Biochemist: The target is BEACH domain-containing protein B from Pentapetalae, possibly just one domain of it. Its site is mostly helical, with hydrophobic side chains among charged ones, and our design is a 65-residue minibinder.

Target: MVDPGLDKSSFEATVLVGTQLCSRRLLQQIIYCVGGVSVFFPLFTKSDLYEIEEAKQAGQALLTPITKERLTAEVIELIASVLDENLANQQQMLLLSGFPILGFLLQSVPPEQLNMDTLSALKHLFNVVANSGLSDMLVKDAISHIFLNPVVWVYSVYRVQRELYMFLIQQFDNDPRLLRSLCRLPR

Starting design: QILIRLIRILEYLASELDEDEKRIVEQLVERLESGDDSEDDPILAIIAVHLLVEAAIRRIRRRRR

A model of the two together, with the target as the first chain:
């Protein structure tokens, strides 16, 4: 894959000039151009086969490896990071029905992945969109399709459900208009 | 932070990667751990995103069967 005919010093110099923007913004732009956060949605499926490969990879991995139970949380944190302070990806999330689709996909993940780590990641994602310029619409979608969607949480353990509802009560107390807006829409 | 998460997920999805792609991931991890990781990021970012997109596509195709 490496092209020895490529002038590495010229290529590296061009890349270094562009990196003043910081890797975060560039990576967000790249993800936006290839389809936005929806490119990660296939990762929210039942995953039985790579459990064998996970054990082998953990023996060779240089980073702290993720476990099967944490995969869903890690993907949600990745989505939150891509949306964070990035209007283009936030607009794409809204226009492509990202939260409705994410809510549907979360119904398909193994129940052990609907745990406290995943709830924490979803709270972070909620805060990212709540602090955005599109917060009114994104927050409404997140609550109606994920947090208030009982099909997502029905098989999770009691502690997770309790923390979910405590989180929701806190949000409704913080913004009373939020509950009013959810009640106005037929759906 | 995004790059580190991408690479962790790629390592978890090693079964979707061929041997050349796995070697590239190992090199990315080594470069991140040896230096000021976020500063080399445009090339690493492009490679990581490309590999993750390919892994996701292969996973979709495998699941549809």
């Amino acid at each position: 894959m490496v092209d020895p005919g490529l002038d590495k010093s010229s290529f590296e110099a061009t890349v270094l000039v562009g990196t003043q923007l910081c890797s975060r913004r560039l990576l967000q732009q790249i993800i936006y151009c290839v389809g936005g956060v929806s490119v990660f949605f296939p990762l929210f499926t039942k995953s039985d086969l790579y459990e064998i490969e996970e054990a082998k990879q953990a023996g060779q991995a240089l980073l702290t490896p993720i476990t099967k139970e944490r995969l869903t949380a890690e993907v949600i944190e990745l989505i939150a990071s891509v949306l964070d302070e990035n209007l283009a990806n936030q607009q794409q999330m809204l226009l492509l029905s990202g939260f409705p689709i994410l809510g549907f996909l979360l119904q398909s993940v193994p129940p052990e992945q609907l745990n406290m780590d995943t709830l924490s990641a979803l709270k972070h994602l909620f805060n990212v969109v709540a602090n955005s310029g599109l917060s009114d619409m994104l927050v409404k979608d997140a609550i109606s399709h994920i947090f208030l969607n009982p099909v997502v949480w029905v098989y999770s353990v009691y502690r997770v459900q309790r923390e979910l509802y405590m989180f929701l009560i806190q949000q409704f107390d913080n913004d009373p208009r939020l509950l009013r807006s959810l009640c106005r829409l037929p759906r | 932070q995004i790059l580190i998460r991408l690479i962790r997920i790629l390592e978890y999805l090693a079964s979707e990667l061929d041997e050349d792609e796995k070697r590239i991931v190992e090199q990315l991890v080594e470069r991140l751990e040896s230096g000021d990781d976020s500063e080399d990021d445009p090339i690493l970012a492009i490679i990581a995103v490309h590999l993750l997109v390919e892994a996701a596509i292969r996973r979709i195709r495998r699941r549809r069967r």

Structural biologist: All the structures and binding effects we discuss are computed predictions, with no laboratory measurement behind them.

Biochemist: The first round gives the binder leucine in place of Ala14, arginine in place of Glu33 and threonine in place of Arg59. How does it fare?

Structural biologist: About equally, by prediction, so the starting design stays. Position 59, in helix 3, trades a hydrogen bond to target Thr45 for contact with target Lys46 and Leu49. Binder Arg33 adds a hydrogen bond to the backbone of target Leu62, while Leu14 hardly reaches the target. Gains and losses may cancel.

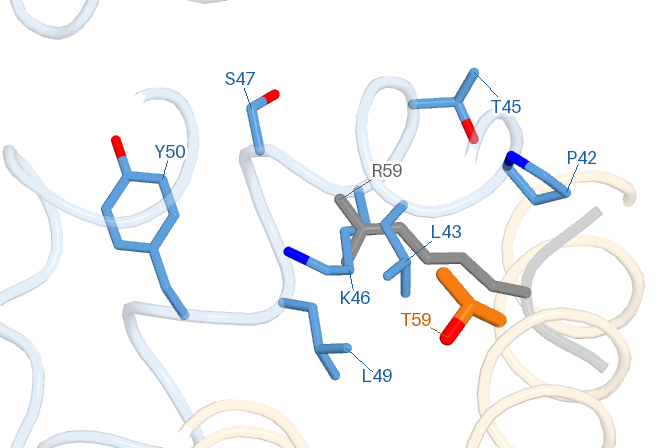
Threonine (orange) in place of binder Arg59 (gray), with target residues in blue, including Thr45, Lys46 and Leu49. Here and below, any dashes link polar atoms that lie close in one sampled model; the text follows the consensus of the predictions, so the two can differ.

Biochemist: Are methionine in place of Leu6, glutamate in place of Ser38 and lysine in place of Glu39 beneficial together?

Structural biologist: No, they are predicted to be inconsequential. Met6, in helix 1, still meets target Leu78 but loses target Phe40. The two loop positions have no steady target contact before or after.

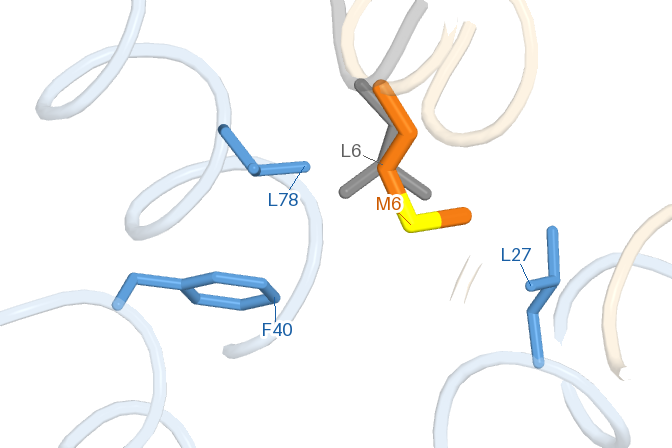
Methionine in place of binder Leu6, with target Leu27, Phe40 and Leu78.

Biochemist: Assume glutamate in place of Tyr12. Is binding predicted to drop?

Structural biologist: Yes, it is. The tyrosine lies against target Ile66, Lys68 and Leu71, and the variant cannot be placed reliably. A small, charged side chain probably cannot cover that largely nonpolar patch as a ring does.

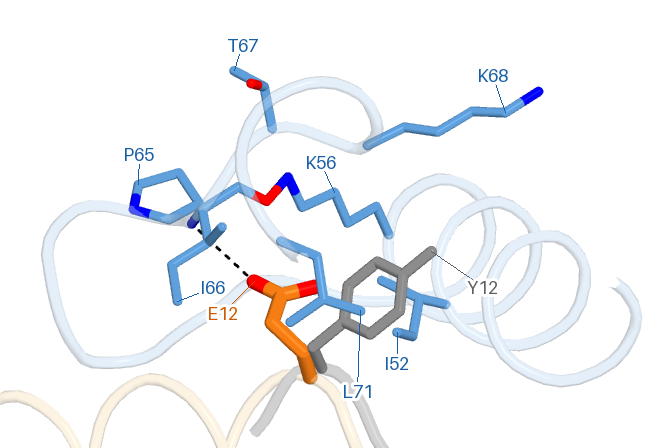
Glutamate in place of binder Tyr12, with target Ile66, Lys68 and Leu71.

Biochemist: How does tyrosine in place of Arg8 fare against the best design so far?

Structural biologist: It is predicted to fare worse. Arg8 rests on target Leu63 and Ile66. A rigid ring may fit that loop less well than a flexible chain, but the new binding geometry is too uncertain to tell.

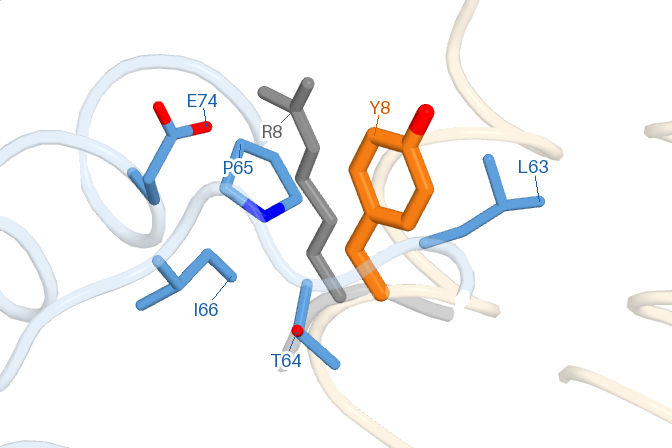
Tyrosine in place of binder Arg8, with target Leu63, Ile66 and Glu74.

Biochemist: Do leucine in place of Ile9, phenylalanine in place of Glu11 and isoleucine in place of Arg62 help?

Structural biologist: No, the set is predicted to be detrimental and yields no dependable complex. Beforehand, Ile9 nestles against target Glu74, Val75 and Leu78, Glu11 meets target Ala61, and Arg62 grazes target Tyr50. No single mutation can be blamed.

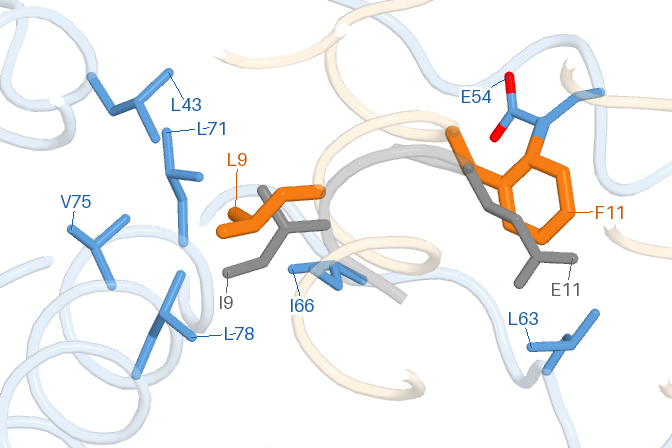
Leucine in place of binder Ile9 and phenylalanine in place of Glu11, with target Leu63, Val75 and Leu78.

Biochemist: With tyrosine in place of Arg63, is binding expected to drop?

Structural biologist: No, it is expected to stay level. The arginine hydrogen-bonds to target Ser47 and the Lys46 backbone, and forms a salt bridge with target Asp48. Tyrosine merely leans on Ser47, so those polar links may add little, perhaps because water competes for them.

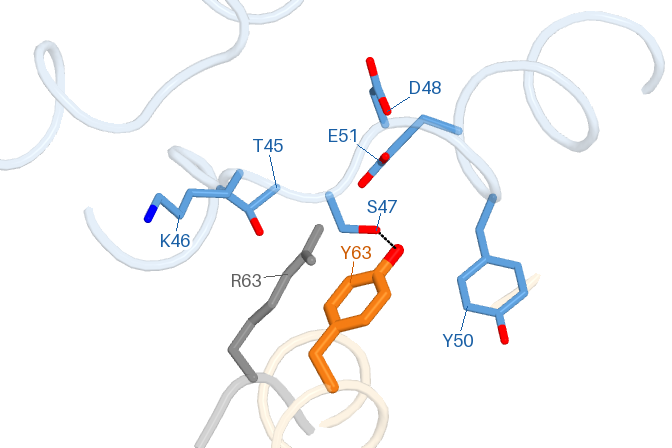
Tyrosine in place of binder Arg63, with target Lys46, Ser47 and Asp48.

Biochemist: How does valine in place of Ile46 compare?

Structural biologist: It fares about equally in the prediction. Both side chains reach target Ile30 from helix 3, so the extra carbon seems dispensable.

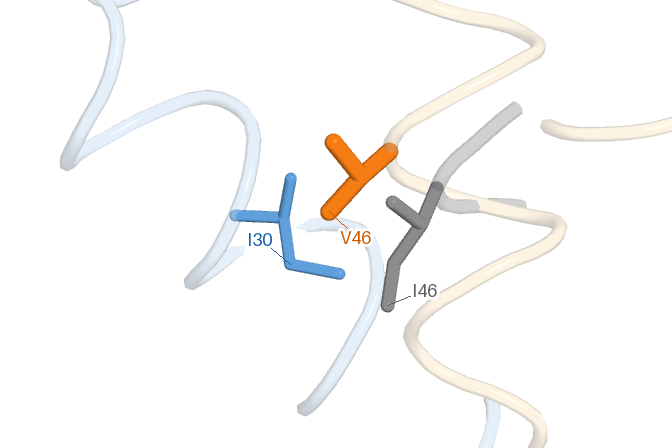
Valine in place of binder Ile46, with target Ile30.

Biochemist: Can asparagine in place of Ser15 be regarded as beneficial?

Structural biologist: No, its computed effect is inconsequential. Serine has no steady partner on the target, and asparagine only brushes target Glu51. We still hold the starting design.

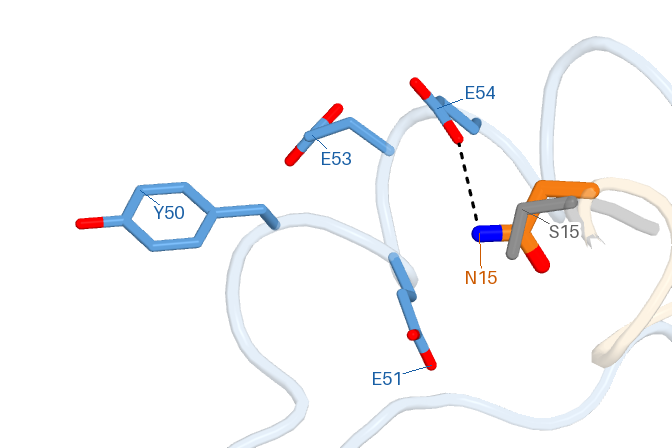
Asparagine in place of binder Ser15, with target Glu51 and Glu54.

Biochemist: Suppose phenylalanine goes in place of Glu16. Does predicted binding drop?

Structural biologist: No, it rises greatly, and this becomes the best design so far. Glu16 has no stable contact, whereas the ring lies against target Glu51. Removing a negative charge near that acidic stretch plausibly helps too. In helix 3, binder Ala56 and Arg59 gain contacts with target Leu43, and binder Arg62 gains a salt bridge to target Asp48.

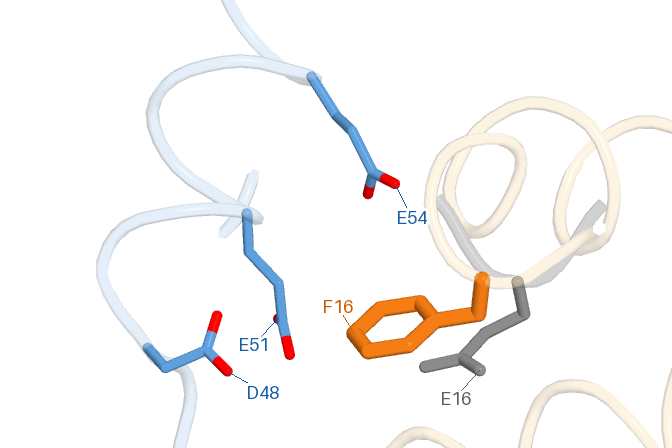
Phenylalanine in place of binder Glu16, with target Asp48, Glu51 and Glu54.

Biochemist: On that background, how does proline in place of Glu33 fare?

Structural biologist: Far worse, by prediction. Locally, only a faint touch on target Leu62 disappears, but binder Ser15 and Phe16 also lose contacts they now have with target Glu54 and Glu51, respectively. Proline lacks the backbone hydrogen a helix uses for bonding, so it may distort helix 2 and unsettle its neighbour.

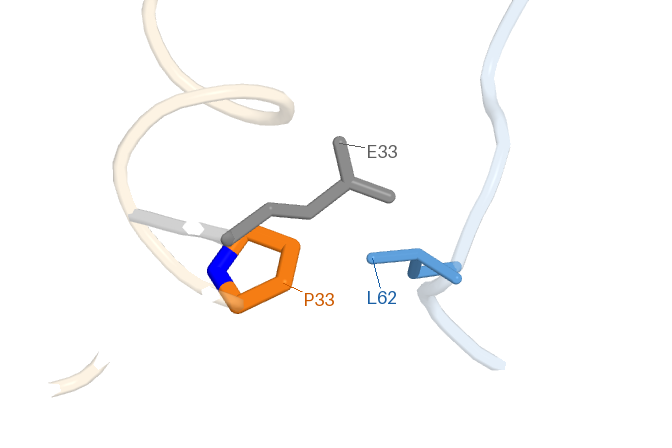
Proline in place of binder Glu33, with target Leu62.

Biochemist: Is aspartate in place of Arg62 beneficial?

Structural biologist: No, it is predicted to be strongly detrimental. The salt bridge to target Asp48 and the contact with target Tyr50 vanish, and binder Phe16 and Arg59 let go of target Glu51. This acidic region probably repels the new negative charge.

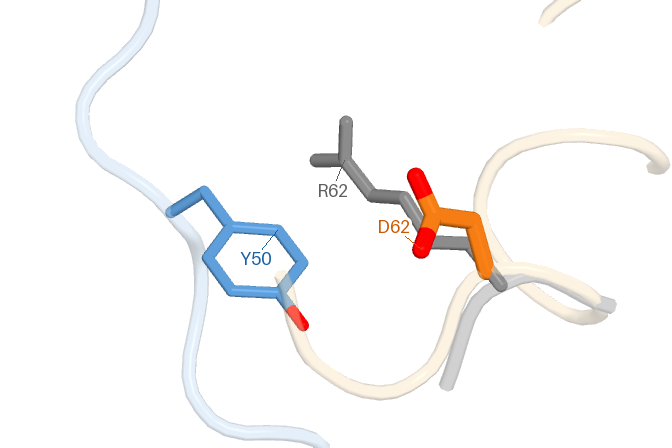
Aspartate in place of binder Arg62, with target Tyr50 and the old binder overlaid on the new pose.

Biochemist: Assume phenylalanine in place of Leu13, serine in place of Val29 and leucine in place of Ala45. Is binding predicted to fall?

Structural biologist: No, it is predicted to rise, and all three are carried forward. Leu13 only skims target Leu43, while Phe13 settles against target Leu43 and Leu71. Likewise, Leu45 covers target Leu27, Ile30 and Ile31, a patch alanine scarcely reaches. Ser29 retains the contact with target Leu62. Better hydrophobic filling is a likely reason, though no mutation is isolated, and the gain comes despite binder Phe16 leaving target Glu51.

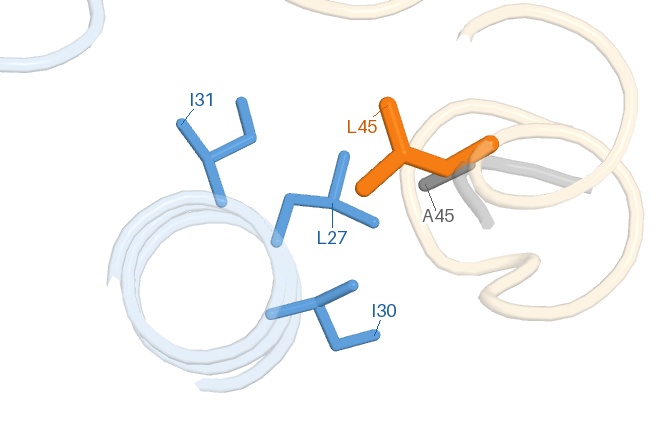
Leucine in place of binder Ala45, with target Leu27, Ile30 and Ile31.

Biochemist: How does leucine in place of Ile7 fare?

Structural biologist: About equally in the model, so it is not kept. Its contact with target Leu63 fades, while binder Pro42 picks up target Ile30.

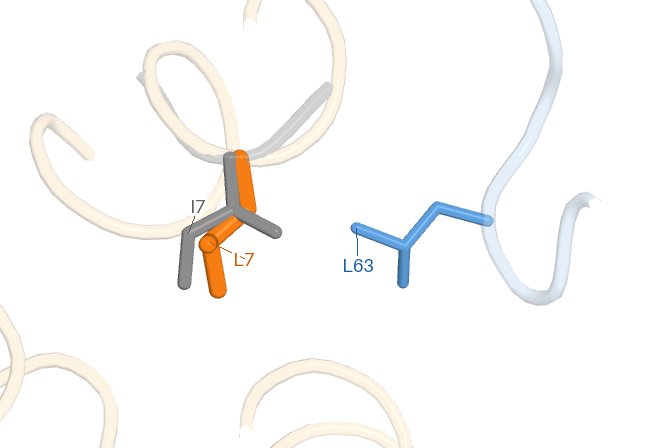
Leucine in place of binder Ile7, with target Leu63.

Biochemist: Does serine in place of Ile46 benefit engagement of the target?

Structural biologist: Yes, it is predicted to be beneficial, and it joins the best design so far. Either residue only grazes target Ile30, so local contacts don't explain it. The binder shifts, however: its Tyr12 gains target Ile52 and a hydrogen bond to Glu53, and its Ile2 exchanges target Ser81 for Arg24. The new seating may outweigh the losses, which include a salt bridge between binder Arg8 and target Glu74.

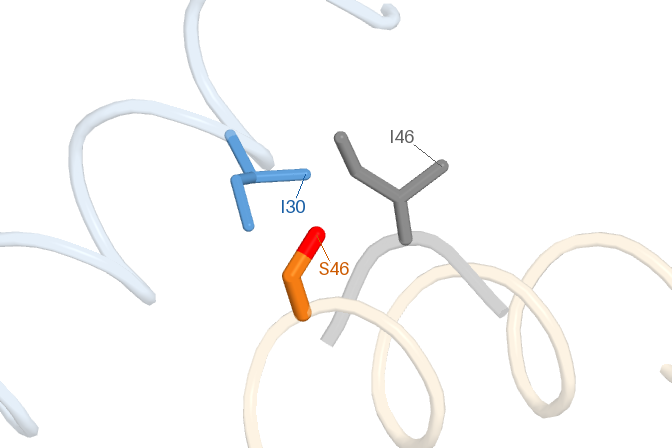
Serine in place of binder Ile46, with target Ile30.

Biochemist: With isoleucine in place of Leu6, does computed binding drop?

Structural biologist: Yes, it is predicted to drop. Both touch target Leu78, but binder Tyr12 loses target Ile52, Glu53 and Lys56, even as binder Arg5 and Ile9 gain contacts. Since methionine is tolerated in an earlier combination, branching next to the backbone may be the trouble.

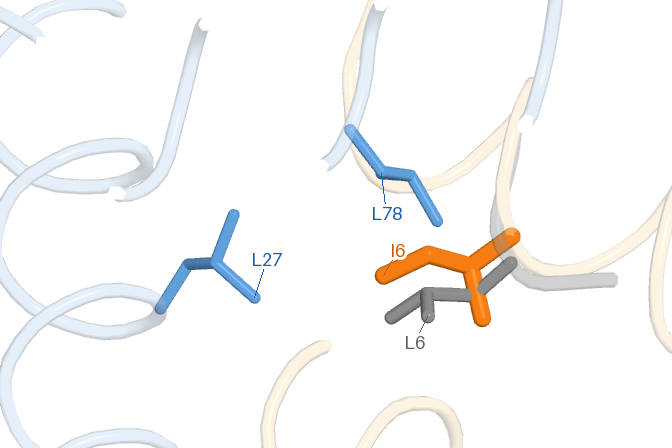
Isoleucine in place of binder Leu6, with target Leu27 and Leu78.

Biochemist: And how does alanine in place of Glu39 fare?

Structural biologist: About equally, by prediction, so glutamate stays. A backbone hydrogen bond with target Ser23 gives way to a light touch, suggesting that this loop contact matters little.

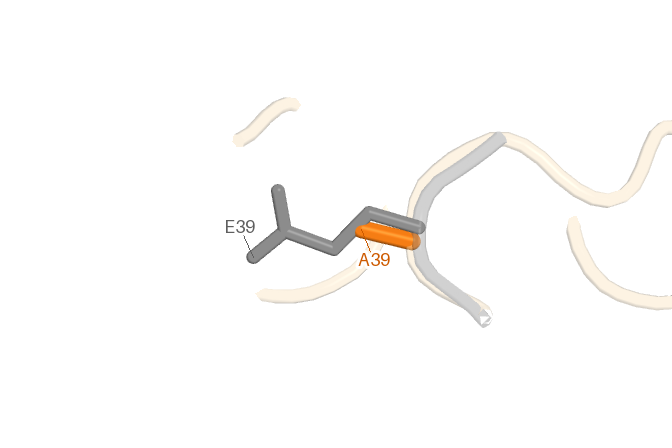
Alanine in place of binder Glu39, with no target residue near enough to draw.

Biochemist: Can methionine in place of Ile2 be considered beneficial?

Structural biologist: No, it is modelled as detrimental. It keeps target Arg24 and Leu27 and adds Ser23, but binder Phe13 and Arg59 lose their packing against target Thr45. A gain at one end may disturb the fit at the other.

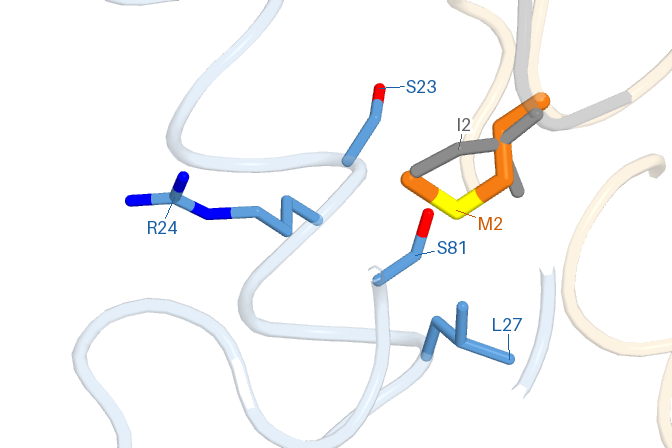
Methionine in place of binder Ile2, with target Ser23, Arg24 and Leu27.

Biochemist: Which design is best overall?

Structural biologist: The one carrying Phe13, Phe16, Ser29, Leu45 and Ser46. It is predicted to bind far better than the start, with a confidently modelled interface.

Final design: QILIRLIRILEYFASFLDEDEKRIVEQLSERLESGDDSEDDPILLSIAVHLLVEAAIRRIRRRRR

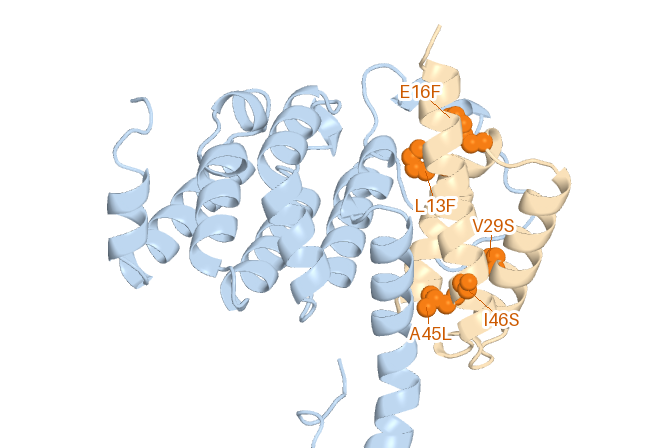
The final complex, with the target pale blue, the binder pale orange and the changed side chains as orange spheres.

Biochemist: So what does this target want from a binder?

Structural biologist: The predictions favor aromatic residues along helix 1: Tyr12, Phe13 and Phe16 all meet target Ile52, and the first two also cover target Leu71. They favor keeping binder Ile2, Leu6 and Arg8, alongside Arg5, which pairs with target Glu74.

On helix 3, they favor hydrophobic side chains at binder positions 45, 49, 52 and 56, facing target Leu26, Leu27, Ile30, Phe40 and Leu43, with a small serine at binder position 46. Positive charge suits the region near target Asp48, which binder Arg59 ends up pairing with.

They argue against acidic residues at binder positions 12, 16 and 62, proline at 33, tyrosine at 8, and even the mild changes to isoleucine at 6 or methionine at 2.